# Mutating a nanobody against a DUF4911 protein

The target is a DUF4911 domain-containing protein from Saganbacteria.

Target sequence: MKNSIDYYIKVPAKDIHFWCPFFEAFEGMLVLRTPNPPEGEIGILHISVSPDFKEQFEGEVKKHGLEFTNI

Starting nanobody, numbered sequentially rather than by an antibody scheme: EVQLVESGGGLVQPGGSLRLSCAASGRPISTYSVGWFRQAPGQEREFVALISSSGDRTDYSDSAKGRFTISRDNAKNTVYLQMNSLKPEDTGVYFCAAAGYDDGNRVYWGQGTQVTVSS

Backbone model:
């Protein structure tokens, strides 16, 4: 997938077991890249999203109370 | 805040069936995406099944496909995991977890229910 949009989401490290399979369920619309190791109590999800899925993806993130981060 | 309590675990012979329940209180389960996870001693917690908040998306691990069914009954505020054709490899503590709208990035985890598949 060329021209994908990269997003970074901070989540509590204890919740990574939930979020990884949650996002992987959107197979074909996004790619979950290897999650960063926890930085203390915080994990970072790196997700590359198809442009066609951008609005749906951002809606799902907001619906679940998640916030994007720039780094 | 939502509280989750799992029930329905037990001892079953290989090939048998169990239905796990994840009963929610405090908030409607319909506002959450809910997953089932399992953990054997000395292993990491493993994804089993997920149902989206809308209820129109379900997903299963490879080991669960064809044998397990996740469902939701909003009137009973409960999410179920129907487990058929159970194998010794399915033994572990089963947890439900919920994440949803307006709770920040919180995931709520239940206490777990033990499932043992043994002859």
């Amino acid at each position: 997938m060329k021209n994908s949009i990269d997003y970074y989401i901070k989540v509590p490290a204890k919740d990574i077991h939930f979020w990884c399979p949650f996002f992987e369920a959107f197979e074909g619309m996004l790619v979950l890249r290897t999650p960063n190791p926890p930085e203390g109590e915080i994990g970072i999800l790196h997700i590359s999203v198809s442009p066609d899925f951008k609005e749906q993806f951002e809606g799902e993130v907001k619906k679940h109370g998640l916030e994007f981060t720039n780094i | 805040e939502v509280q989750l309590v799992e029930s329905g675990g037990g001892l079953v012979q290989p090939g048998g069936s169990l239905r796990l329940s994840c009963a929610a209180s405090g908030r409607p389960i319909s506002t959450y995406s809910v997953g089932w996870f399992r953990q054997a001693p000395g292993q990491e917690r493993e994804f089993v099944a997920l149902i989206s908040s809308s209820g129109d998306r379900t997903d299963y691990s490879d080991s669960a496909k064809g044998r397990f069914t996740i469902s939701r009954d909003n009137a009973k505020n409960t999410v179920y995991l129907q487990m058929n054709s159970l194998k010794p490899e399915d033994t572990g503590v089963y947890f439900c977890a919920a994440a949803g709208y307006d709770d920040g990035n919180r995931v709520y985890w239940g206490q777990g229910t033990q499932v043992t598949v043994s002859s």

Every structure and binding verdict here comes from computation, not from experiment.

## Design 1

Suppose S33A, A97L and G104N are introduced into the binder. What happens to its binding?

It likely weakens greatly, so the starting nanobody remains the reference, the best design so far and the base for the next. In the reference, binder S33 lies against target F22 and hydrogen-bonds to target H64, while A97 meets target F18 and G104 grazes target G65. Alanine cannot make that side-chain bond, and leucine may crowd F18, but the mutant cannot be placed reliably enough to check.

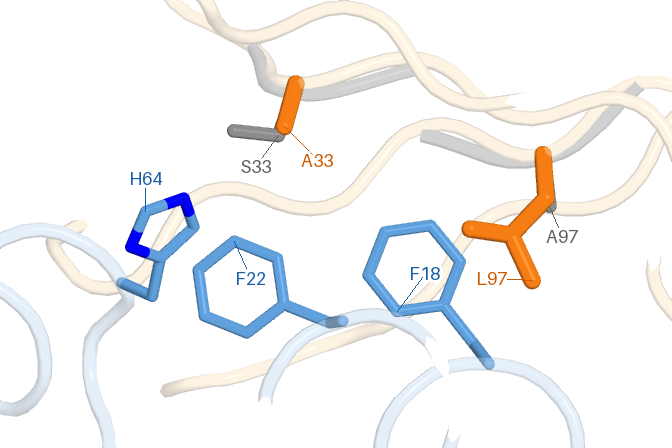
S33A and A97L laid onto the reference pose, with old side chains gray, new ones orange, and target F18, F22 and H64 blue. Dashes in these pictures mark polar contacts in a single prediction; the text goes by what most predictions agree on, which may be fewer bonds.

## Design 2

Are A99H, G100S, G104L and N105L together a help, a hindrance or neither?

A major hindrance, by prediction. All four lie in the binder's CDR3 loop, where A99 nestles against target F18 and W19, and N105 shares a backbone hydrogen bond with target G65. Histidine may be too large beside those rings, and losing two glycines may restrict the loop.

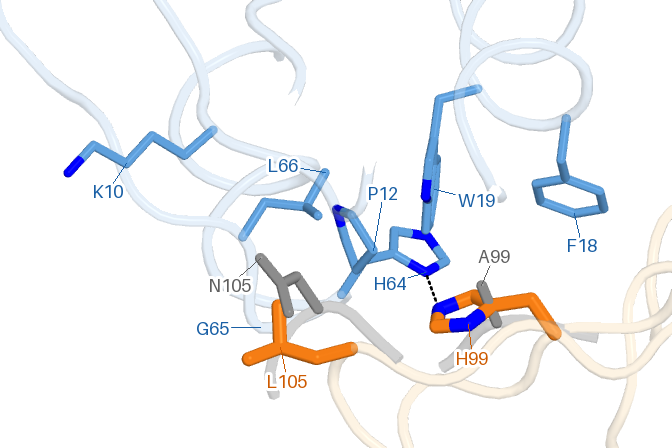
N105L and A99H near target F18, W19, G65 and L66.

## Design 3

Would R57F be considered an affinity-maturing mutation?

No, it erodes predicted affinity. Binder R57, in CDR2, rests against target F26. Pairing two phenylalanines sounds attractive, yet no dependable bound structure emerges. The position may need a polar group as well as a surface to lay against the ring.

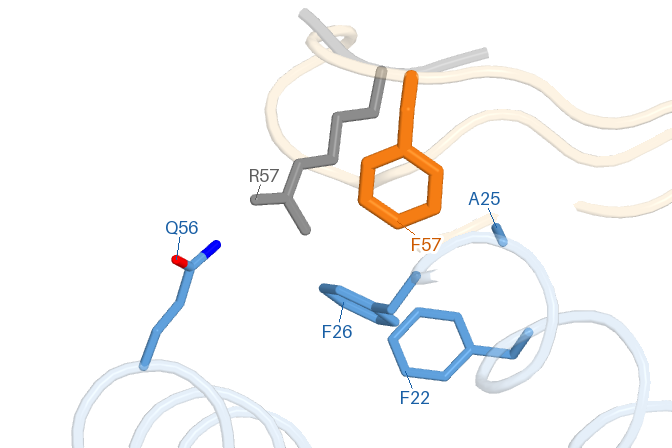
R57F beside target F22, A25 and F26.

## Design 4

Does combining A97F, A99Q, G100H and D102Q compromise binding?

Yes, modelled binding is severely compromised. Binder A97 and A99 both meet target F18, while G100 and D102 only skim target K63. Three very small residues grow at once, plausibly leaving too little room for the target, though no single mutation can be blamed.

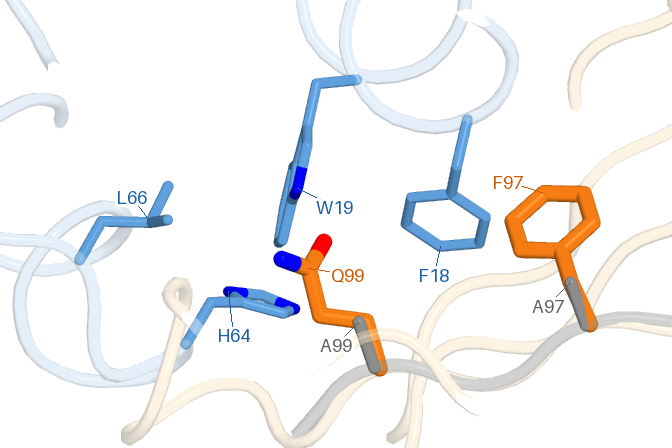
A99Q and A97F overlaid on the reference pose, with target F18, W19 and H64.

## Design 5

If the binder receives S33I, L50Q, Y101W and N105D, how does binding respond?

It probably falls sharply. Binder S33 and L50 both touch target F22. Isoleucine removes the hydroxyl that bonds to target H64, and glutamine makes a hydrophobic contact polar. Binder Y101 and N105 hydrogen-bond through their backbones, to target K63 and G65, so their replacements are harder to judge.

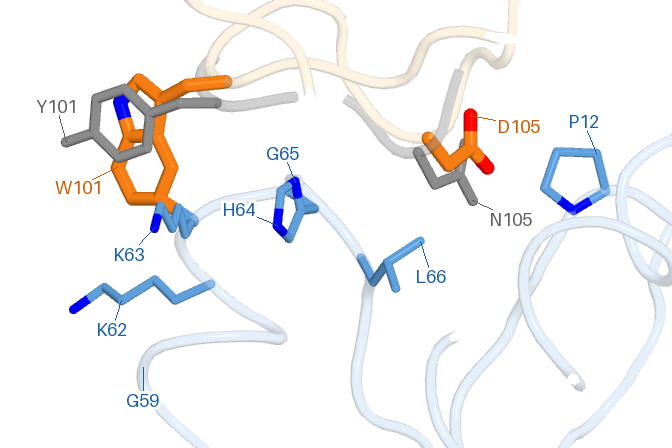
N105D and Y101W near target K63, H64, G65 and L66.

## Design 6

What is your verdict on G100T: help, hindrance or neither?

A predicted hindrance. Binder G100 only brushes target K63, H64 and G65, so lost contacts hardly explain the result, and the mutant's placement is uncertain. Glycine may permit a backbone shape or close approach that branched threonine resists.

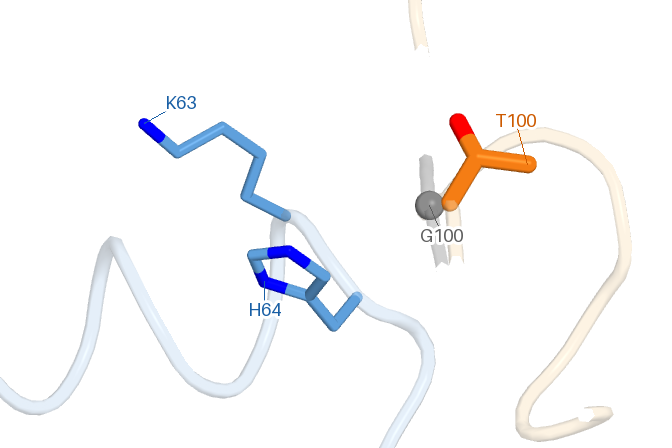
G100T beside target K63 and H64.

## Design 7

Does R57E count as affinity maturation?

No, computed affinity drops. Glutamate offers a shorter chain than arginine to lay against target F26, and it brings negative charge toward a stretch containing target E24 and E27. Repulsion is a reasonable guess, with no trustworthy structure to confirm it.

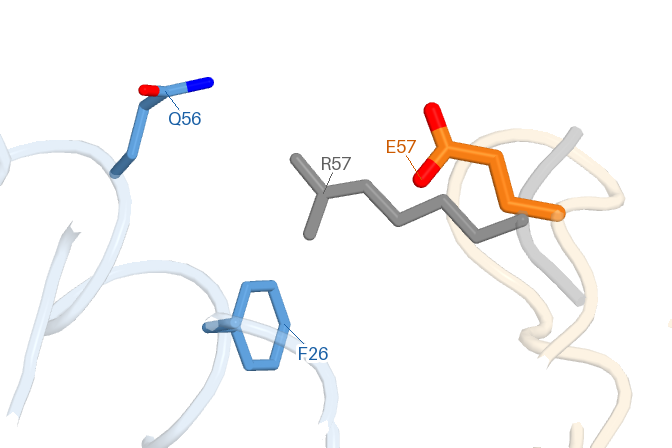
R57E placed on the reference pose, with target F26 and Q56.

## Design 8

Is binding compromised by S33I, A99G, G100N and V107P?

Yes, heavily, according to the prediction. Binder V107 lies against target D15, F18 and W19, and its backbone hydrogen-bonds to D15. Proline has no amide hydrogen to donate and constrains the chain. The accompanying mutations may add to the loss by removing the binder's S33 hydroxyl, A99 methyl and G100 flexibility.

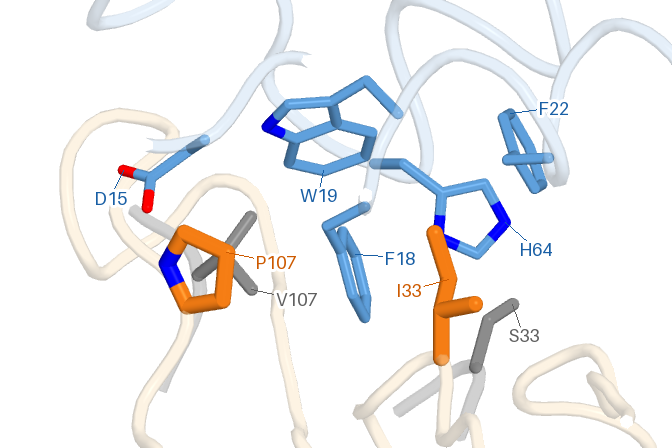
V107P and S33I with target D15, F18, W19, F22 and H64.

## Design 9

Suppose the binder carries S33F, G35W and L50I. What becomes of its binding?

It likely becomes much weaker. Binder S33 and L50 contact target F22, and G35 sits just within reach of target F18. Two large rings in place of serine and glycine could obstruct the target's own aromatic side chains. The part played by L50I cannot be separated.

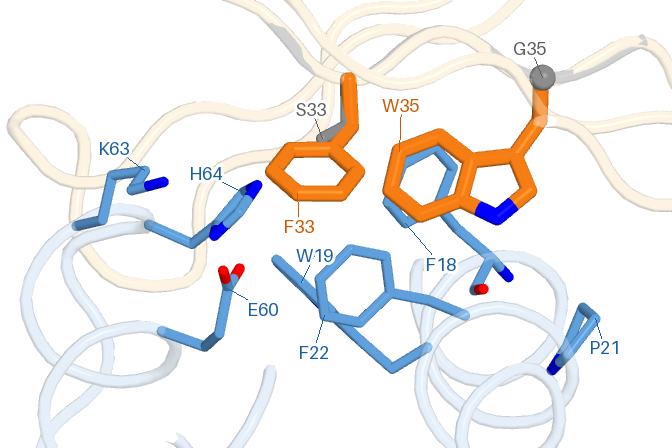
S33F and G35W superimposed on the reference pose, near target F18, F22 and H64.

## Design 10

Do S33G, Y101N and V107K help, hinder or do neither?

They are expected to hinder binding greatly. Lysine puts a charge where binder V107 meets target F18 and W19, a cost that nearby target D15 may not repay. The binder also gives up the S33 hydroxyl and the ring of Y101, a residue that leans on target K63.

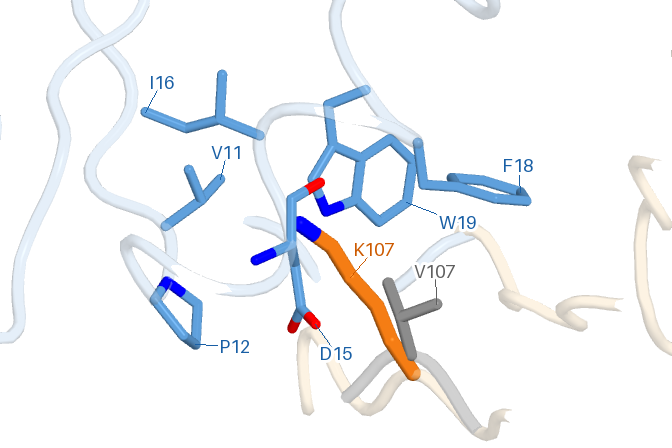
V107K laid onto the reference pose, with target D15, F18 and W19.

## Design 11

Would S33M, L50V, D102E and R106K mature the binder's affinity?

No, they lower predicted affinity. D102E and R106K conserve charge at positions with only glancing contact. Suspicion therefore falls on the pair facing target F22: methionine cannot replace serine's bond to target H64, and valine has less reach than leucine.

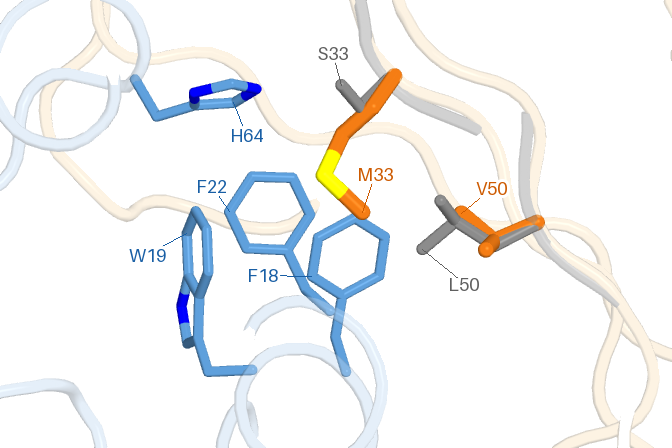
S33M and L50V on the reference pose, beside target F18, F22 and H64.

## Design 12

Do S53N, G100Y, G104A and N105S compromise binding?

Yes, the computed loss is large. Binder S53, G100 and G104 make only faint contact with target residues 63 to 65, while N105 rests on target L66. G100Y is a plausible culprit given design 6, but the mutant has no reliable placement and the other mutations may contribute.

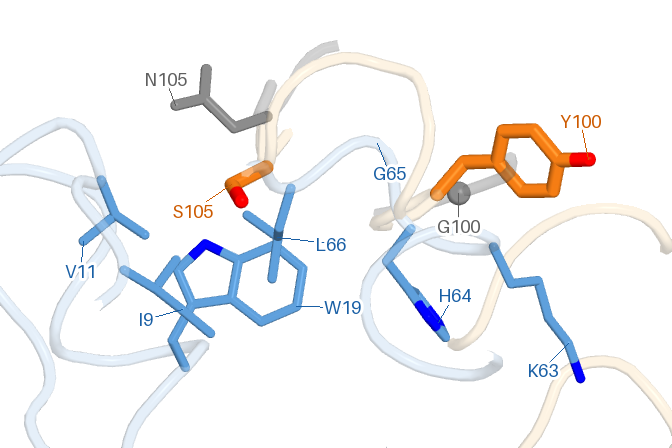
N105S and G100Y overlaid on the reference pose, near target K63, H64, G65 and L66.

## Design 13

Suppose A99S is introduced alone. What happens to binding?

It likely improves, and this design becomes the reference. Binder S99 keeps alanine's contacts with target F18 and W19 and adds a hydrogen bond to target H64. Serine seems small enough to fit while supplying a useful hydroxyl.

Other contacts shift too. The backbones of binder R45 and G100 now bond to target H17 and H64 respectively, and binder Y101 trades its backbone bond with target K63 for a bond to target E60. Binder S33 loses its bond to H64, and N105 leaves target L66.

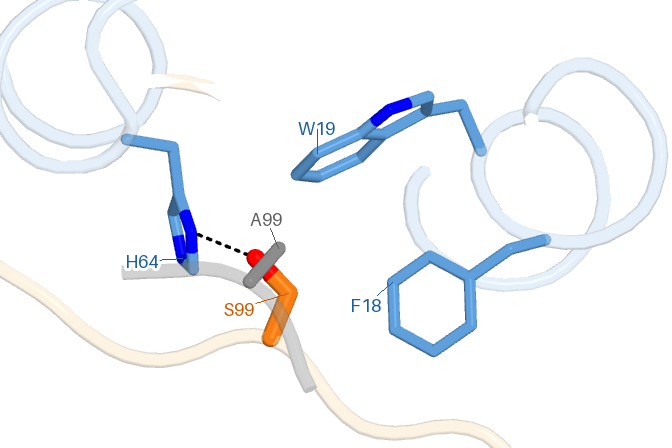
A99S with target F18, W19 and H64.

## Design 14

How would you judge A97G, A98E and Y101G: help, hindrance or neither?

A large predicted hindrance against the new reference. The glycines remove side chains from binder A97, which touches target F18, and Y101, which spreads across target E60, K63 and H64. A98E also adds a charge near F18. Lost packing and a looser loop could both matter.

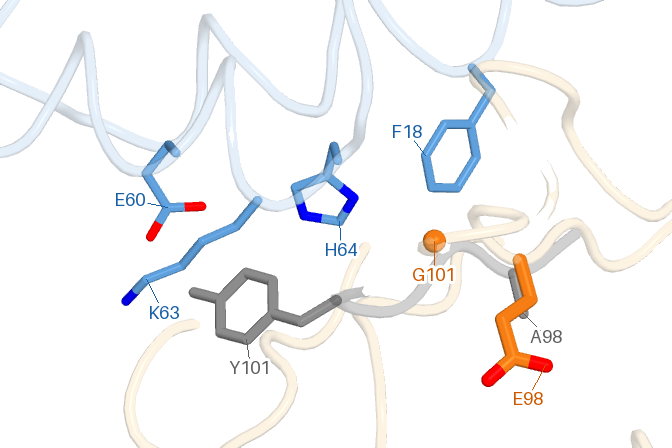
Y101G and A98E placed on the reference pose, with target F18, E60, K63 and H64.

## Design 15

Is the set L50V, R57Q, G100T and V107A affinity-maturing?

No, modelled affinity falls steeply. Three binder side chains that meet aromatic rings get shorter: L50 at target F22, R57 at target F26, and V107 at target F18 and W19. That probably loosens the fit, and G100T is already unfavorable alone in design 6.

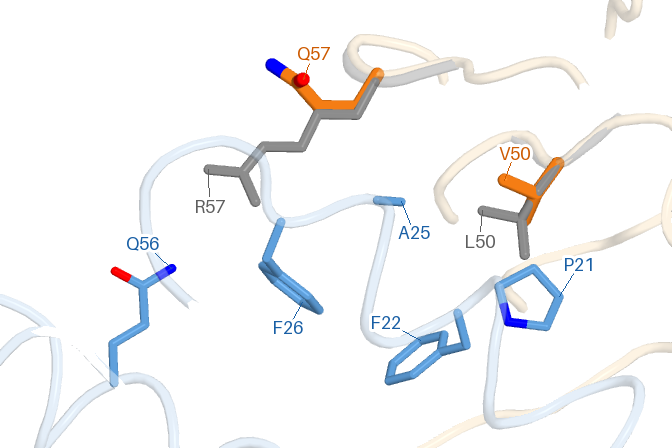
R57Q and L50V superimposed on the reference pose, near target F22, A25 and F26.

## Design 16

Does binding suffer with D59F, G100E and Y101F?

Yes, it is predicted to suffer badly. Y101F removes a hydroxyl from a residue that hydrogen-bonds to target E60, and G100E adds bulk and charge where the binder's backbone bonds to target H64. D59F removes a negative charge close to target E27, but any benefit is hidden in this combination.

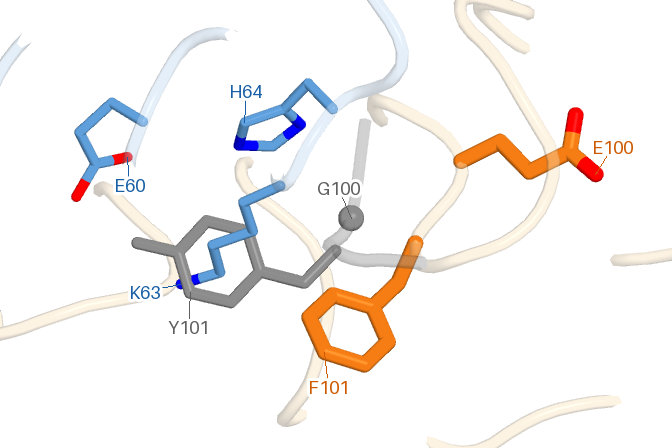
Y101F and G100E beside target E60, K63 and H64.

## Design 17

If S52N, R57H, D59R and V107I enter the binder together, what happens to binding?

It likely strengthens, and all four join A99S in the reference. Where binder D59 sits near the like charge of target E27, R59 forms salt bridges with target E24 and E27 and lies along P21 and A25. Binder H57 keeps the contact with target F26, adds A25 and M29, and hydrogen-bonds to the A25 backbone. Binder I107 retains valine's partners, and N52 only grazes target F26 and E60.

Elsewhere, the bond to target H64 passes from binder S99 back to S33, and binder L50 reaches target F18. Binder F37 loses target P21, and R45 its bond to target H17. The charge reversal is an appealing explanation for the gain, but it is not tested alone.

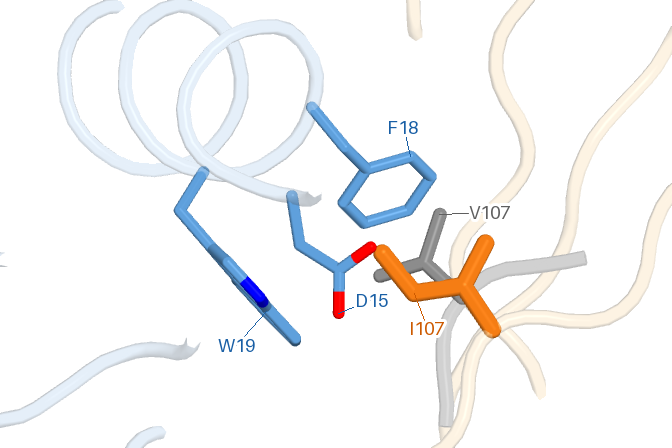
V107I with target D15, F18 and W19.

## Design 18

Are S53W, Y101P and N105D a help, a hindrance or neither?

A predicted help, and all three are carried into the reference. Binder S53 hydrogen-bonds to target K63, whereas W53 lies against that lysine and bonds to target E60. Tryptophan suits such a site, offering a flat face and a ring NH. Binder P101 only skims K63 and D105 touches target P12, just as the residues they replace do. The contacts thus point to W53, although effects on CDR3 shape cannot be excluded.

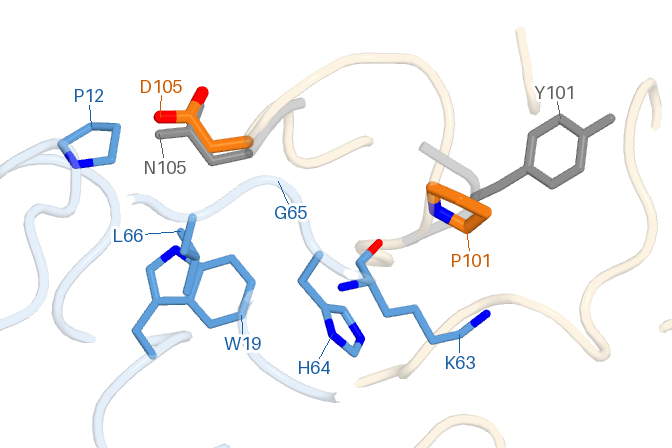
N105D and Y101P near target P12, K63 and H64.

## Design 19

Would the reversion H57R be considered affinity-maturing?

No, predicted affinity stays about flat, and the reference keeps H57. Arginine preserves the contacts with target A25 and F26 and the bond to the A25 backbone. It gains a hydrogen bond to target E27 but loses touch with target M29, apparently an even trade.

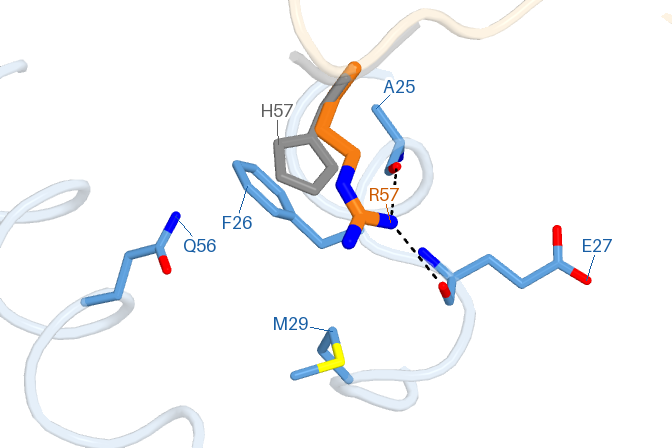
H57R beside target A25, F26, E27 and M29.

## What this target wants

The best overall is design 18, predicted to bind far better than the start, with a confidently modelled interface. It carries S52N, S53W, R57H, D59R, A99S, Y101P, N105D and V107I.

Final sequence: EVQLVESGGGLVQPGGSLRLSCAASGRPISTYSVGWFRQAPGQEREFVALINWSGDHTRYSDSAKGRFTISRDNAKNTVYLQMNSLKPEDTGVYFCAASGPDDGDRIYWGQGTQVTVSS

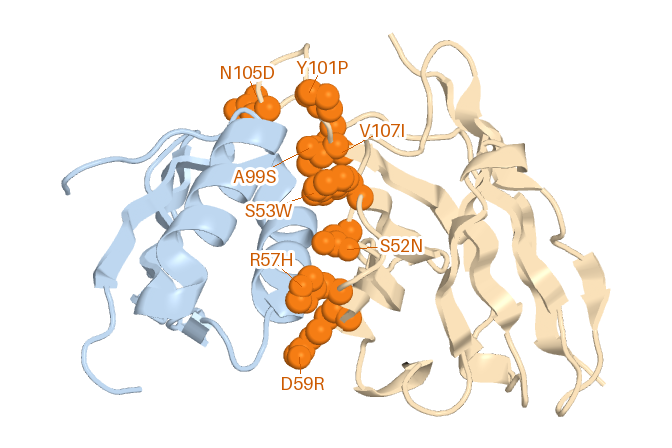
The whole final complex, with the target pale blue, the binder pale orange and side chains that differ from the start as orange spheres.

The predictions favor a binder that makes room for target F18, W19 and F22 and surrounds them with hydrophobic surface. Small binder residues S33, A97 and S99 appear to provide the room, with a serine hydroxyl bonding to target H64. Binder F37, F47, L50 and I107 cover these rings and neighboring target P21. A99S is the only gain traced to a single mutation.

Around this core, the favored design answers acidic target residues with positive charge or hydrogen-bond donors: binder R59 for target E24 and E27, and binder W53 for target E60. Histidine and arginine serve about equally at binder position 57, against target A25 and F26.

The predictions argue against phenylalanine or glutamate at binder position 57 and threonine at 100. Combined mutations also suggest keeping S33 and G100, and avoiding bulk at 35, 97 and 99, replacements for L50, and proline, lysine or alanine at 107. These warnings are less certain, since N105D appears in both a large predicted loss and the best design.